The starting design is a 122-residue nanobody (VHH) modelled against arsenate reductase (glutaredoxin). All structures and effects on binding here come from computational prediction, not measurement.

Target sequence: MSYIYYHNPRCRKSRETLEFLKEKGVEPELFFYLKTPPSFSELKEVIEKLGIKPLELIRKNEKIYKEQFKGKDFTDDQWIEIMVENPKLIERPILITEEKAVIGRPKENVLELI

Starting design: QWQLVESGGGLVQAGGSLRLSCTASGFTISGLRGGWYRQTAGNEREWVAFIGSFGVTMYADSVKGRFTISRDNAKNTVYLQMNSLKPEDTAVYYCATGGFGFRRNTPAADYWGQGTPVTVSS

Predicted starting complex, target first:
Amino acid sequence: MSYIYYHNPRCRKSRETLEFLKEKGVEPELFFYLKTPPSFSELKEVIEKLGIKPLELIRKNEKIYKEQFKGKDFTDDQWIEIMVENPKLIERPILITEEKAVIGRPKENVLELI
Amino acid sequence: QWQLVESGGGLVQAGGSLRLSCTASGFTISGLRGGWYRQTAGNEREWVAFIGSFGVTMYADSVKGRFTISRDNAKNTVYLQMNSLKPEDTAVYYCATGGFGFRRNTPAADYWGQGTPVTVSS
Repeated sequence: MSYIYYHNPRCRKSRETLEFLKEKGVEPELFFYLKTPPSFSELKEVIEKLGIKPLELIRKNEKIYKEQFKGKDFTDDQWIEIMVENPKLIERPILITEEKAVIGRPKENVLELI
Repeated sequence: QWQLVESGGGLVQAGGSLRLSCTASGFTISGLRGGWYRQTAGNEREWVAFIGSFGVTMYADSVKGRFTISRDNAKNTVYLQMNSLKPEDTAVYYCATGGFGFRRNTPAADYWGQGTPVTVSS
């Protein structure tokens, strides 16, 4: 089984969920999305695997969200574009398989995929 | 031959307005990303505004609420409407367009204009 992990090493939850995966014998391929943002198609695919609306993946406490995007009636593709251009907006961590993805908050959510 | 040509720059009093235009020839801007950048002497080029492939607009904090980026695909042109201009907006303004690799903070644009100077007098 192939796993990809959207990781921010400065985020406590991202580190804790990764440690939890390692304790379960899972070593995912780490994707440092803040240094190398996903493409539009890559992120769209992740969101489809998550089974959520793109807006649900956005970290709404971020300054740029509150100042420039909050309350606006964007399409799903426009929200994805916003996250691609502002990768800090992407909620993390995310564990991704070929068929499904989960947001690893709380860390136990990853048990759905392993 | 591909070109981006900026126009609309000039001298304006503080509080005034200018509209910059950036017209592409030799390629189509529809579906591309567009951006405006500015540069003062001795400084790095600074991002100002960005319009994505799906039409989402974004602005630097220093211009939010005063500047508006837009695109007219029929005219193959990207615009920057600059209102409530301040002396600190004085710079050479560059437009850029590009596809997949072009991002607002890492401008690996496929096409750059040559720049249009804007001077805002106090």

Numbering is sequential along each chain, not an antibody scheme, and residues belong to the nanobody unless assigned to the target.

The nanobody sits on a largely helical surface. In CDR2, Phe54, Val56 and Met58 cover a patch that includes target Phe40, Phe69, Phe74 and Ile82, while the loop's backbone hydrogen-bonds to target Gln78 and Glu81. Target Glu85 forms a salt bridge with Arg33 of CDR1 and also meets Phe50, Met58 and Arg104. CDR3 reaches target Pro38, Ser39, Val84 and Asn86. In the framework, Asp61 pairs with target Lys63 but lies near the like charge of target Glu67, and Lys64 rests against target Glu67 and Gln68.

## Mutant 1: p.Gly52Ser

Adding a small polar side chain to CDR2 with p.Gly52Ser is predicted to diminish binding sharply. Gly52 only grazes target Glu81, and the serine mutant cannot be placed reliably on the target, so there are no new contacts to explain the loss. The start remains the working design.

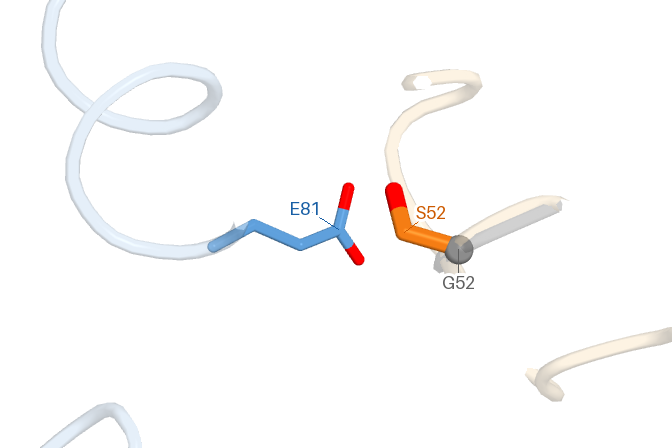
Mutation p.Gly52Ser laid onto the earlier design's pose, with the old residue gray, the new one orange and target Glu81 blue. Throughout, dashed lines are the polar contacts of just the one model drawn; the description keeps to bonds found in a majority of the models.

## Mutant 2: p.Val56Ile

The CDR2 mutant p.Val56Ile ranks lower than the working design and is dropped. Val56 nestles among target Phe74, Gln78, Glu81 and Ile82, with its backbone bonded to that glutamate. Isoleucine is just one carbon larger, yet gives no dependable pose. A snug site with little spare room is a plausible reading.

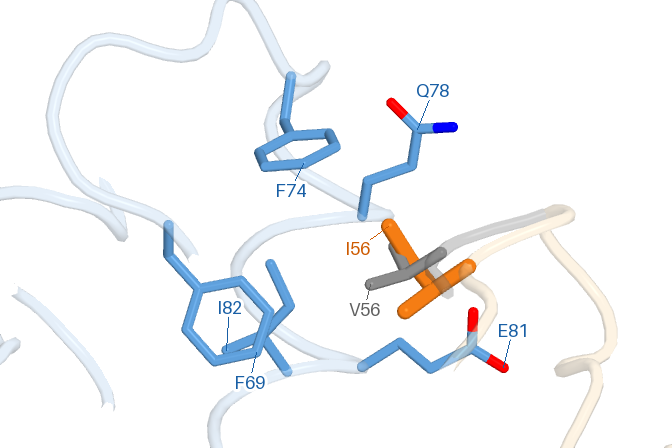
Mutation p.Val56Ile among target Phe69, Phe74, Gln78, Glu81 and Ile82.

## Mutant 3: p.Tyr59Phe

Removing a hydroxyl from CDR2 with p.Tyr59Phe leaves predicted binding about the same. Both residues hydrogen-bond to target Gln68 through the backbone, which needs no hydroxyl. Elsewhere, Asp61 loses its salt bridge with target Lys63 and Arg103 its bond to the backbone of target Pro38, apparently at little cost. Tyr59 stays.

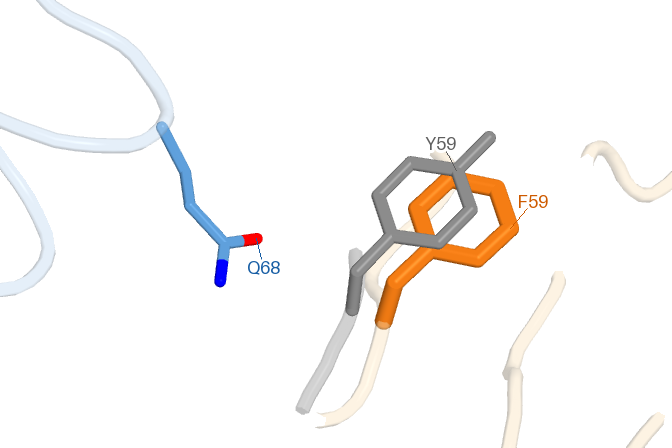
Mutation p.Tyr59Phe beside target Gln68.

## Mutant 4: p.Ser53Val

In CDR2, p.Ser53Val is predicted to boost binding greatly, and it enters the working design. Serine and valine make the same backbone hydrogen bond to target Glu81, so the contacts do not explain the gain. Valine's branched side chain restricts backbone motion and may help hold the loop in a suitable shape.

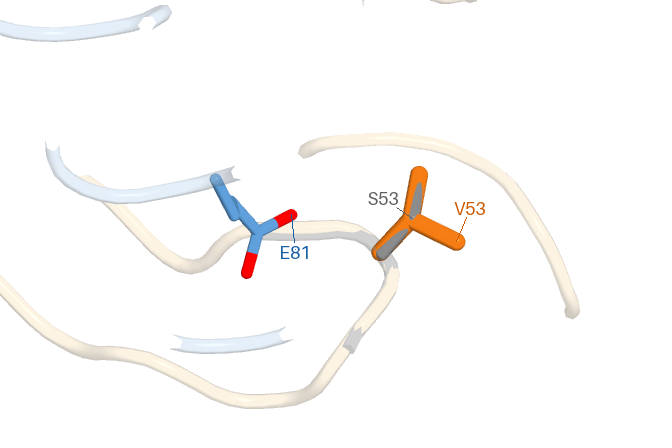
Mutation p.Ser53Val beside target Glu81.

## Mutant 5: p.Gly52Lys

With p.Gly52Lys, the mutant ranks far lower than the working design, which now carries Val53. A positive charge might seem suited to target Glu81, which Gly52 lightly touches, but no trustworthy pose emerges. A nearby opposite charge is evidently not enough to make lysine fit, and the mutation is discarded.

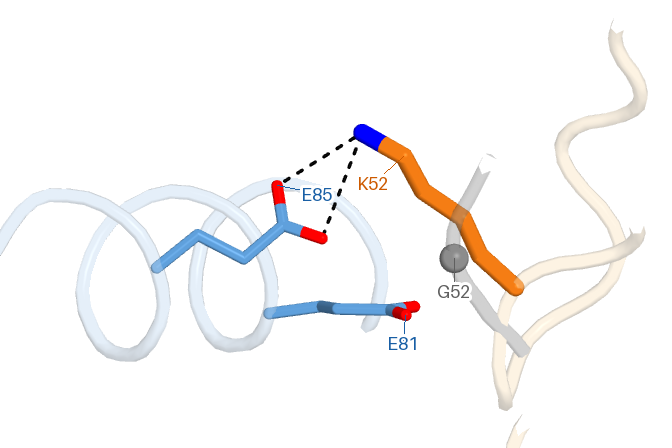
Mutation p.Gly52Lys with target Glu81 and Glu85.

## Mutant 6: p.Phe54Leu and p.Phe100Glu

Together, p.Phe54Leu in CDR2 and p.Phe100Glu in CDR3 are predicted to stabilize the complex, and both are carried forward. Leu54 preserves the ring's contacts with target Phe40, Asp77 and Glu81, keeps the backbone hydrogen bonds and adds packing against target Gln78. Phe100 has no steady partner in the Val53 design, whereas Glu100 lies against target Ser39 and hydrogen-bonds to the backbone of target Phe40. Either change could supply the gain, and this mutant does not separate them.

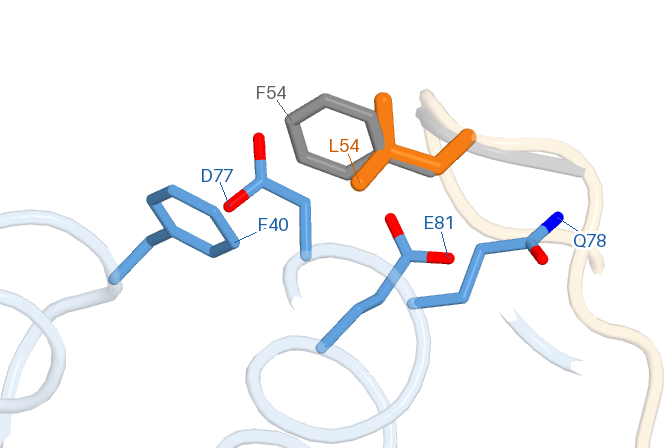
Mutation p.Phe54Leu among target Phe40, Asp77, Gln78 and Glu81.

## Mutant 7: p.Leu54Asn

The mutation p.Leu54Asn is predicted to destabilize the complex severely. Asparagine retains the backbone bonds to target Gln78 and Glu81 but gives up packing against target Phe40, Asp77 and Gln78. Glu100 also loses its bond to target Phe40, and a new salt bridge from Lys64 to target Glu67 does not compensate. Since the two side chains are similar in size, leucine's nonpolar surface is probably what matters. Leu54 stays.

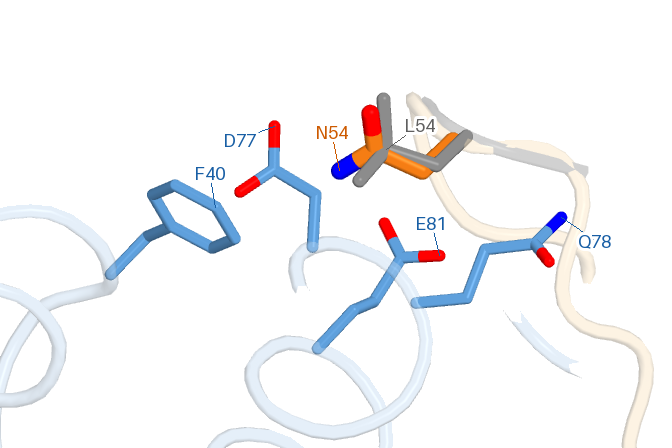
Mutation p.Leu54Asn with target Phe40, Asp77, Gln78 and Glu81.

## Mutant 8: p.Tyr59Pro

Introducing proline with p.Tyr59Pro is predicted to diminish binding, so tyrosine is kept. The backbone bond to target Gln68 survives, but Lys64 no longer rests against that residue, and Asp61 loses its salt bridge with target Lys63. Proline's constrained backbone may displace the framework segment that follows it.

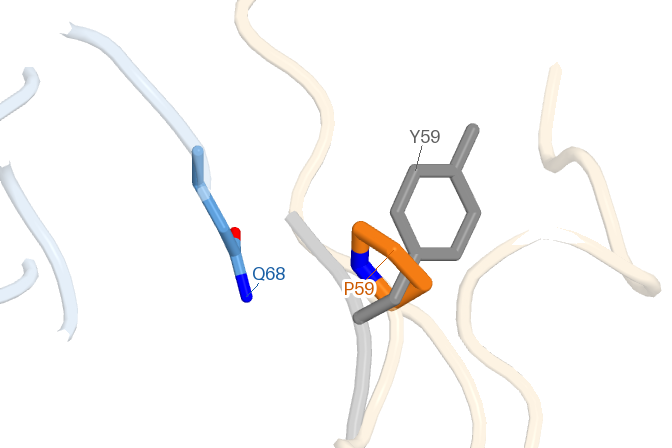
Mutation p.Tyr59Pro beside target Gln68.

## Mutant 9: p.Arg103Lys

The CDR3 mutant p.Arg103Lys ranks about level with the working design and is not adopted. Arg103 lies against target Pro37 and hydrogen-bonds to the backbone of target Pro38 and Val84. Lysine keeps the charge but only brushes target Pro37, Val84 and Glu85, suggesting that those hydrogen bonds add little overall.

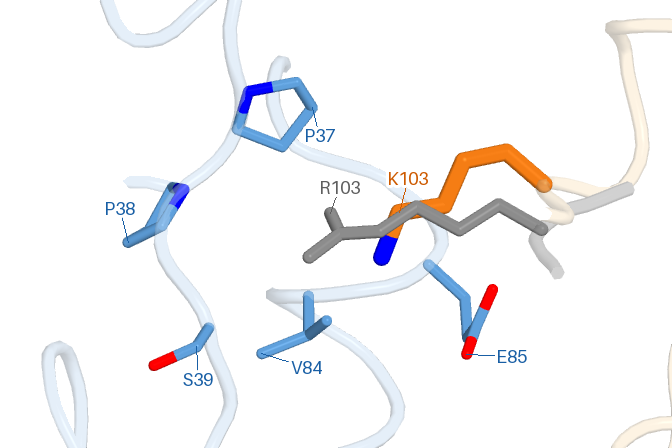
Mutation p.Arg103Lys with target Pro37, Pro38, Ser39, Val84 and Glu85.

## Mutant 10: p.Glu100Lys and p.Arg103Gln

Predicted binding is essentially unchanged when p.Glu100Lys is combined with p.Arg103Gln. Lys100 has no lasting contact in place of glutamate's with target Ser39 and Phe40, and Gln103 merely skims target Pro37. This part of CDR3 appears tolerant, although the two mutations could have offsetting effects. Neither is kept.

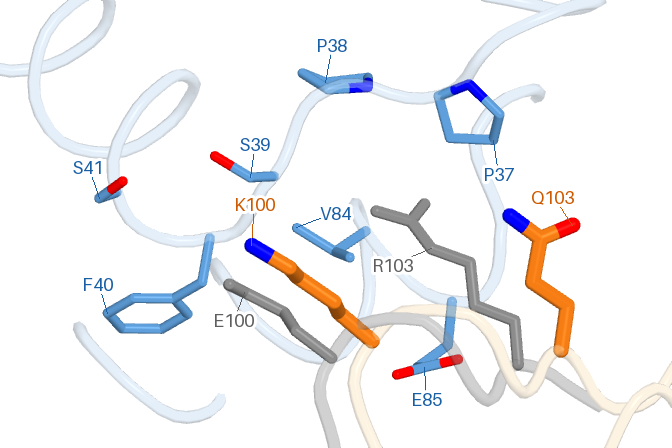
Mutations p.Glu100Lys and p.Arg103Gln with target Pro37 through Ser41, Val84 and Glu85.

## Mutant 11: p.Tyr59Val

Exchanging a ring for a short branched side chain, p.Tyr59Val, makes no clear difference to the ranking. The backbone bond to target Gln68 persists, though Lys64 loses its packing there. Position 59 seems to contribute mainly through its backbone, with no need for an aromatic ring. The working design keeps tyrosine.

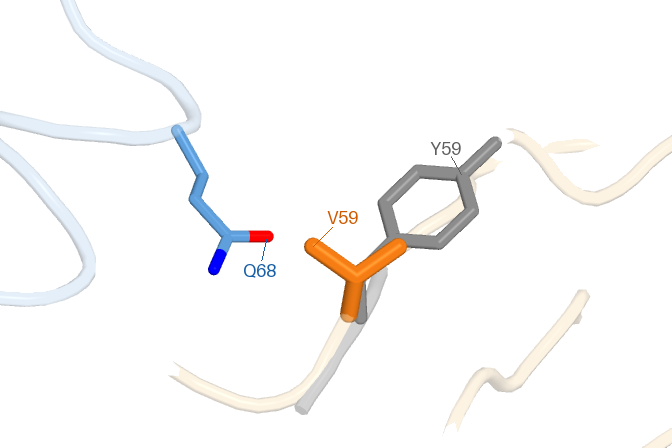
Mutation p.Tyr59Val beside target Gln68.

## Mutant 12: p.Gly52His

The mutant p.Gly52His ranks far lower and is set aside. Unlike glycine, histidine presses against target Glu81 and hydrogen-bonds to it, and Arg103 and Arg104 gain contacts with target Glu85. Meanwhile Val56 loses its packing and backbone bond with target Glu81, and Asp61 its salt bridge with target Lys63. The new contacts may not repay the cost of taking a polar ring out of water.

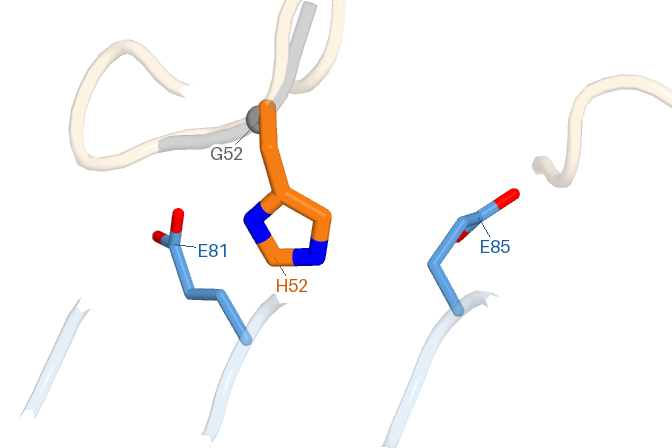
Mutation p.Gly52His with target Glu81 and Glu85.

## Mutant 13: p.Phe50Lys and p.Gly52Asn

The CDR2 pair p.Phe50Lys and p.Gly52Asn is predicted to destabilize the complex greatly. Phe50 leans on target Glu85, while Lys50 finds no stable partner. Asn52 fits against target Glu81 and Glu85, and Arg33 gains a salt bridge to target Glu81, but Val53 and Leu54 lose their backbone bonds to that residue. Leu54 also leaves target Phe40. The loop appears to be seated differently, though neither mutation can be blamed alone. Both are dropped.

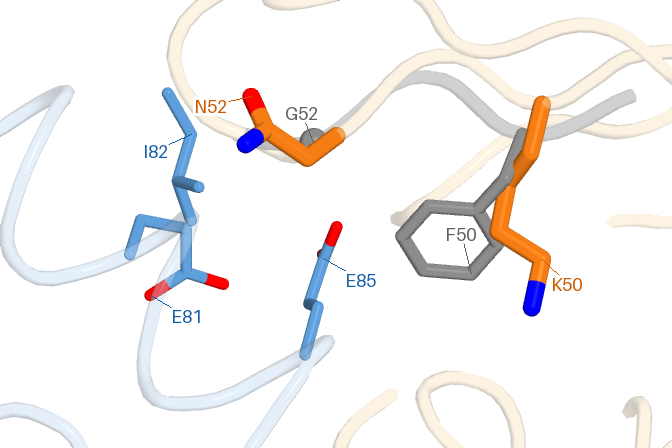
Mutations p.Phe50Lys and p.Gly52Asn with target Glu81, Ile82 and Glu85.

## Mutant 14: p.Glu100Met

In CDR3, p.Glu100Met is predicted to diminish binding, so Glu100 stays. Methionine makes only glancing contact with target Ser39 and lacks the hydrogen bond to the backbone of target Phe40. That loss is an incomplete explanation, because mutant 10 gives up the same bond and holds its rank.

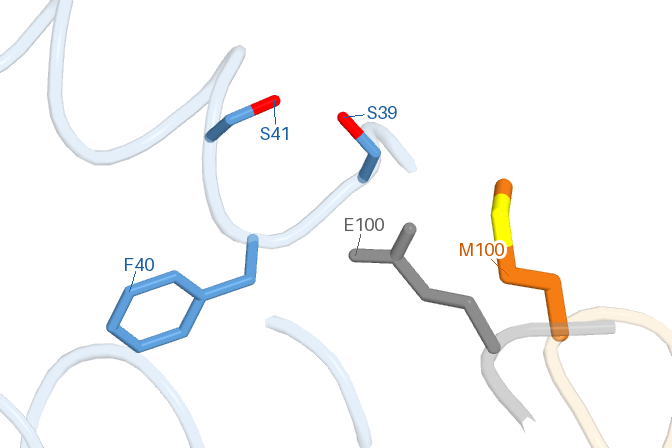
Mutation p.Glu100Met with target Ser39, Phe40 and Ser41.

## Mutant 15: p.Gly52Leu

The mutant p.Gly52Leu ranks higher and becomes the working design. Where glycine hardly reaches the target, leucine lies against target Glu81 and Glu85, and Arg103 and Arg104 gain hydrogen bonds to the latter. In exchange, Leu54 leaves target Phe40 and Val56 loses its hold on target Glu81.

That Val56 loss also occurs with histidine, so it cannot alone explain mutant 12, and size does not sort the results either. Leucine is the only nonpolar replacement tried at position 52. It plausibly covers the carbon stems of the target glutamates without burying a polar group of its own.

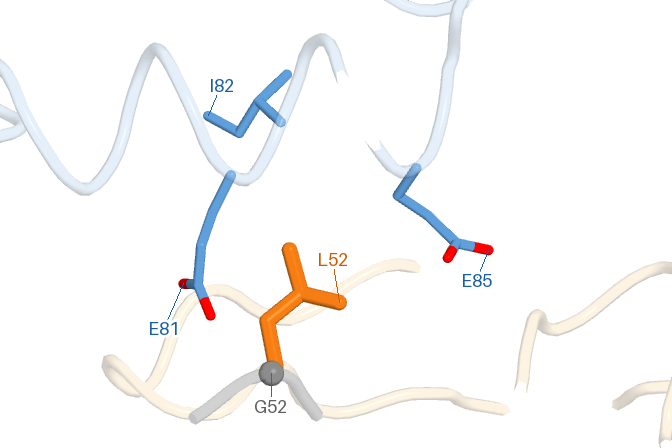
Mutation p.Gly52Leu with target Glu81, Ile82 and Glu85.

## Mutant 16: p.Phe50Tyr and p.Arg103Tyr

Combining p.Phe50Tyr with p.Arg103Tyr is predicted to destabilize the complex, and neither is retained. Tyr50 meets target Glu85 as phenylalanine does. Tyr103 lies along target Pro37, Val84 and Glu85 but lacks arginine's hydrogen bonds to the target backbone, and Lys64 slips off target Gln68. The cost could come from these losses or from the added hydroxyl at position 50.

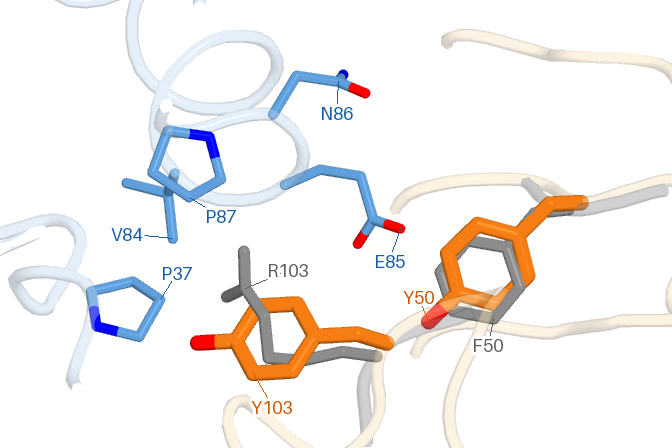
Mutations p.Phe50Tyr and p.Arg103Tyr with target Pro37, Val84, Glu85, Asn86 and Pro87.

## Mutant 17: p.Arg104Asn

Shortening a CDR3 side chain with p.Arg104Asn is predicted to diminish binding steeply. Arg104 engages target Glu85 through a salt bridge, packing and hydrogen bonds, and also bonds to target Asn86. Asparagine maintains no consistent contact, probably because it has neither the reach nor the positive charge. Arg104 stays.

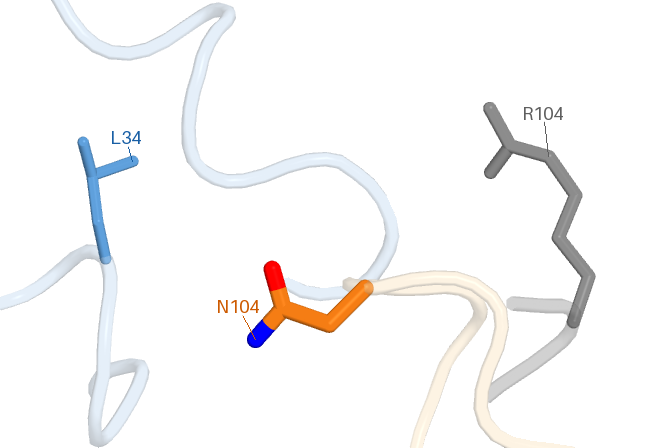
Mutation p.Arg104Asn, with the old binder laid onto the new pose and target Leu34 drawn.

## Mutant 18: p.Tyr59Phe

Repeated on the current working design, p.Tyr59Phe again ranks about the same and is not adopted. The backbone bond to target Gln68 is preserved, this time with no losses elsewhere. The hydroxyl looks dispensable in both backgrounds.

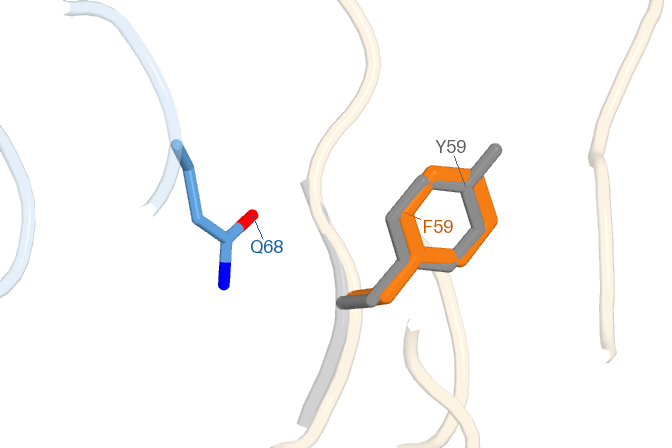
Mutation p.Tyr59Phe next to target Gln68.

## Mutant 19: p.Val56Trp and p.Met58Ser

With p.Val56Trp and p.Met58Ser together in CDR2, the mutant ranks far lower and is discarded. Val56 sits among target Phe69, Phe74, Gln78 and Ile82, and Met58 touches target Phe69 and Glu85. The mutant's placement is too uncertain to yield contacts. Tryptophan may overfill a site where even isoleucine fares worse, and serine may remove useful nonpolar surface, but the effects cannot be separated.

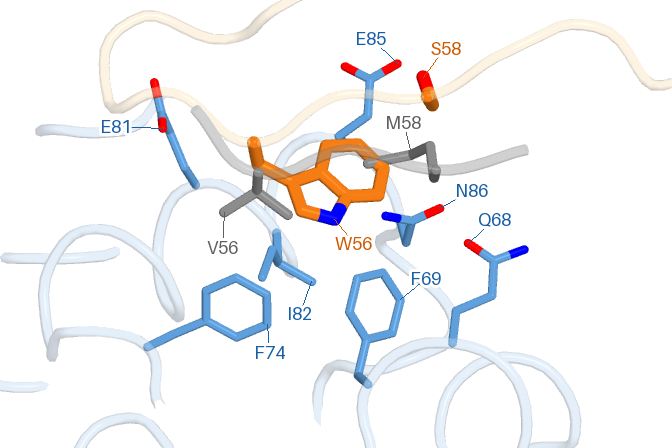
Mutations p.Val56Trp and p.Met58Ser with target Gln68, Phe69, Phe74, Glu81, Ile82, Glu85 and Asn86.

## The final design

The best design overall is mutant 15, which carries p.Gly52Leu, p.Ser53Val, p.Phe54Leu and p.Phe100Glu. It ranks far higher than the start, and its interface is predicted with confidence.

Final sequence: QWQLVESGGGLVQAGGSLRLSCTASGFTISGLRGGWYRQTAGNEREWVAFILVLGVTMYADSVKGRFTISRDNAKNTVYLQMNSLKPEDTAVYYCATGGEGFRRNTPAADYWGQGTPVTVSS

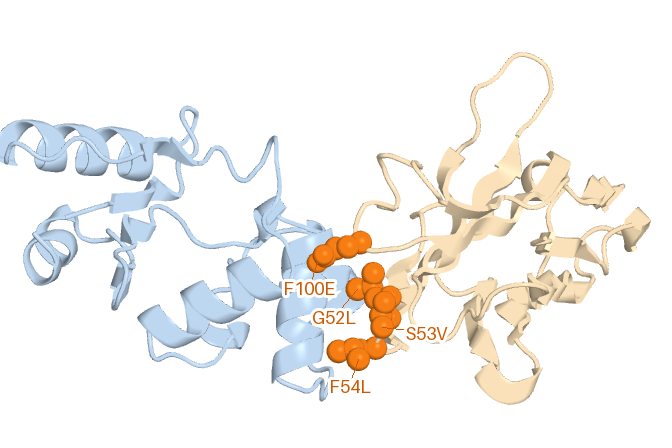
The whole final complex, with the target pale blue, the nanobody pale orange and side chains that differ from the start as orange spheres.

## What this target wants from a binder

The predictions favor a CDR2 that lays nonpolar side chains along the target helix bearing Gln78, Glu81, Ile82 and Glu85, while hydrogen-bonding through its own backbone. They prefer leucine at 52 and valine at 53, a hydrophobic residue such as leucine at 54, and compact valine at 56 against target Phe69 and Phe74. Phe50 and Met58 complete this surface, although neither is tested alone.

Target Glu85 is the other focus. Long, positively charged Arg104 is strongly favored over asparagine there, and Arg33, never mutated, also supplies a salt bridge. Position 59 accepts tyrosine, phenylalanine or valine, and position 103 accepts lysine, at least before Leu52 is added. At position 100, glutamate is preferred to methionine, but a negative charge does not appear essential.

The predictions argue against polar or charged side chains at 52 despite the acidic target residues nearby, and against asparagine at 54, extra bulk at 56, proline at 59 and a short, neutral replacement for Arg104.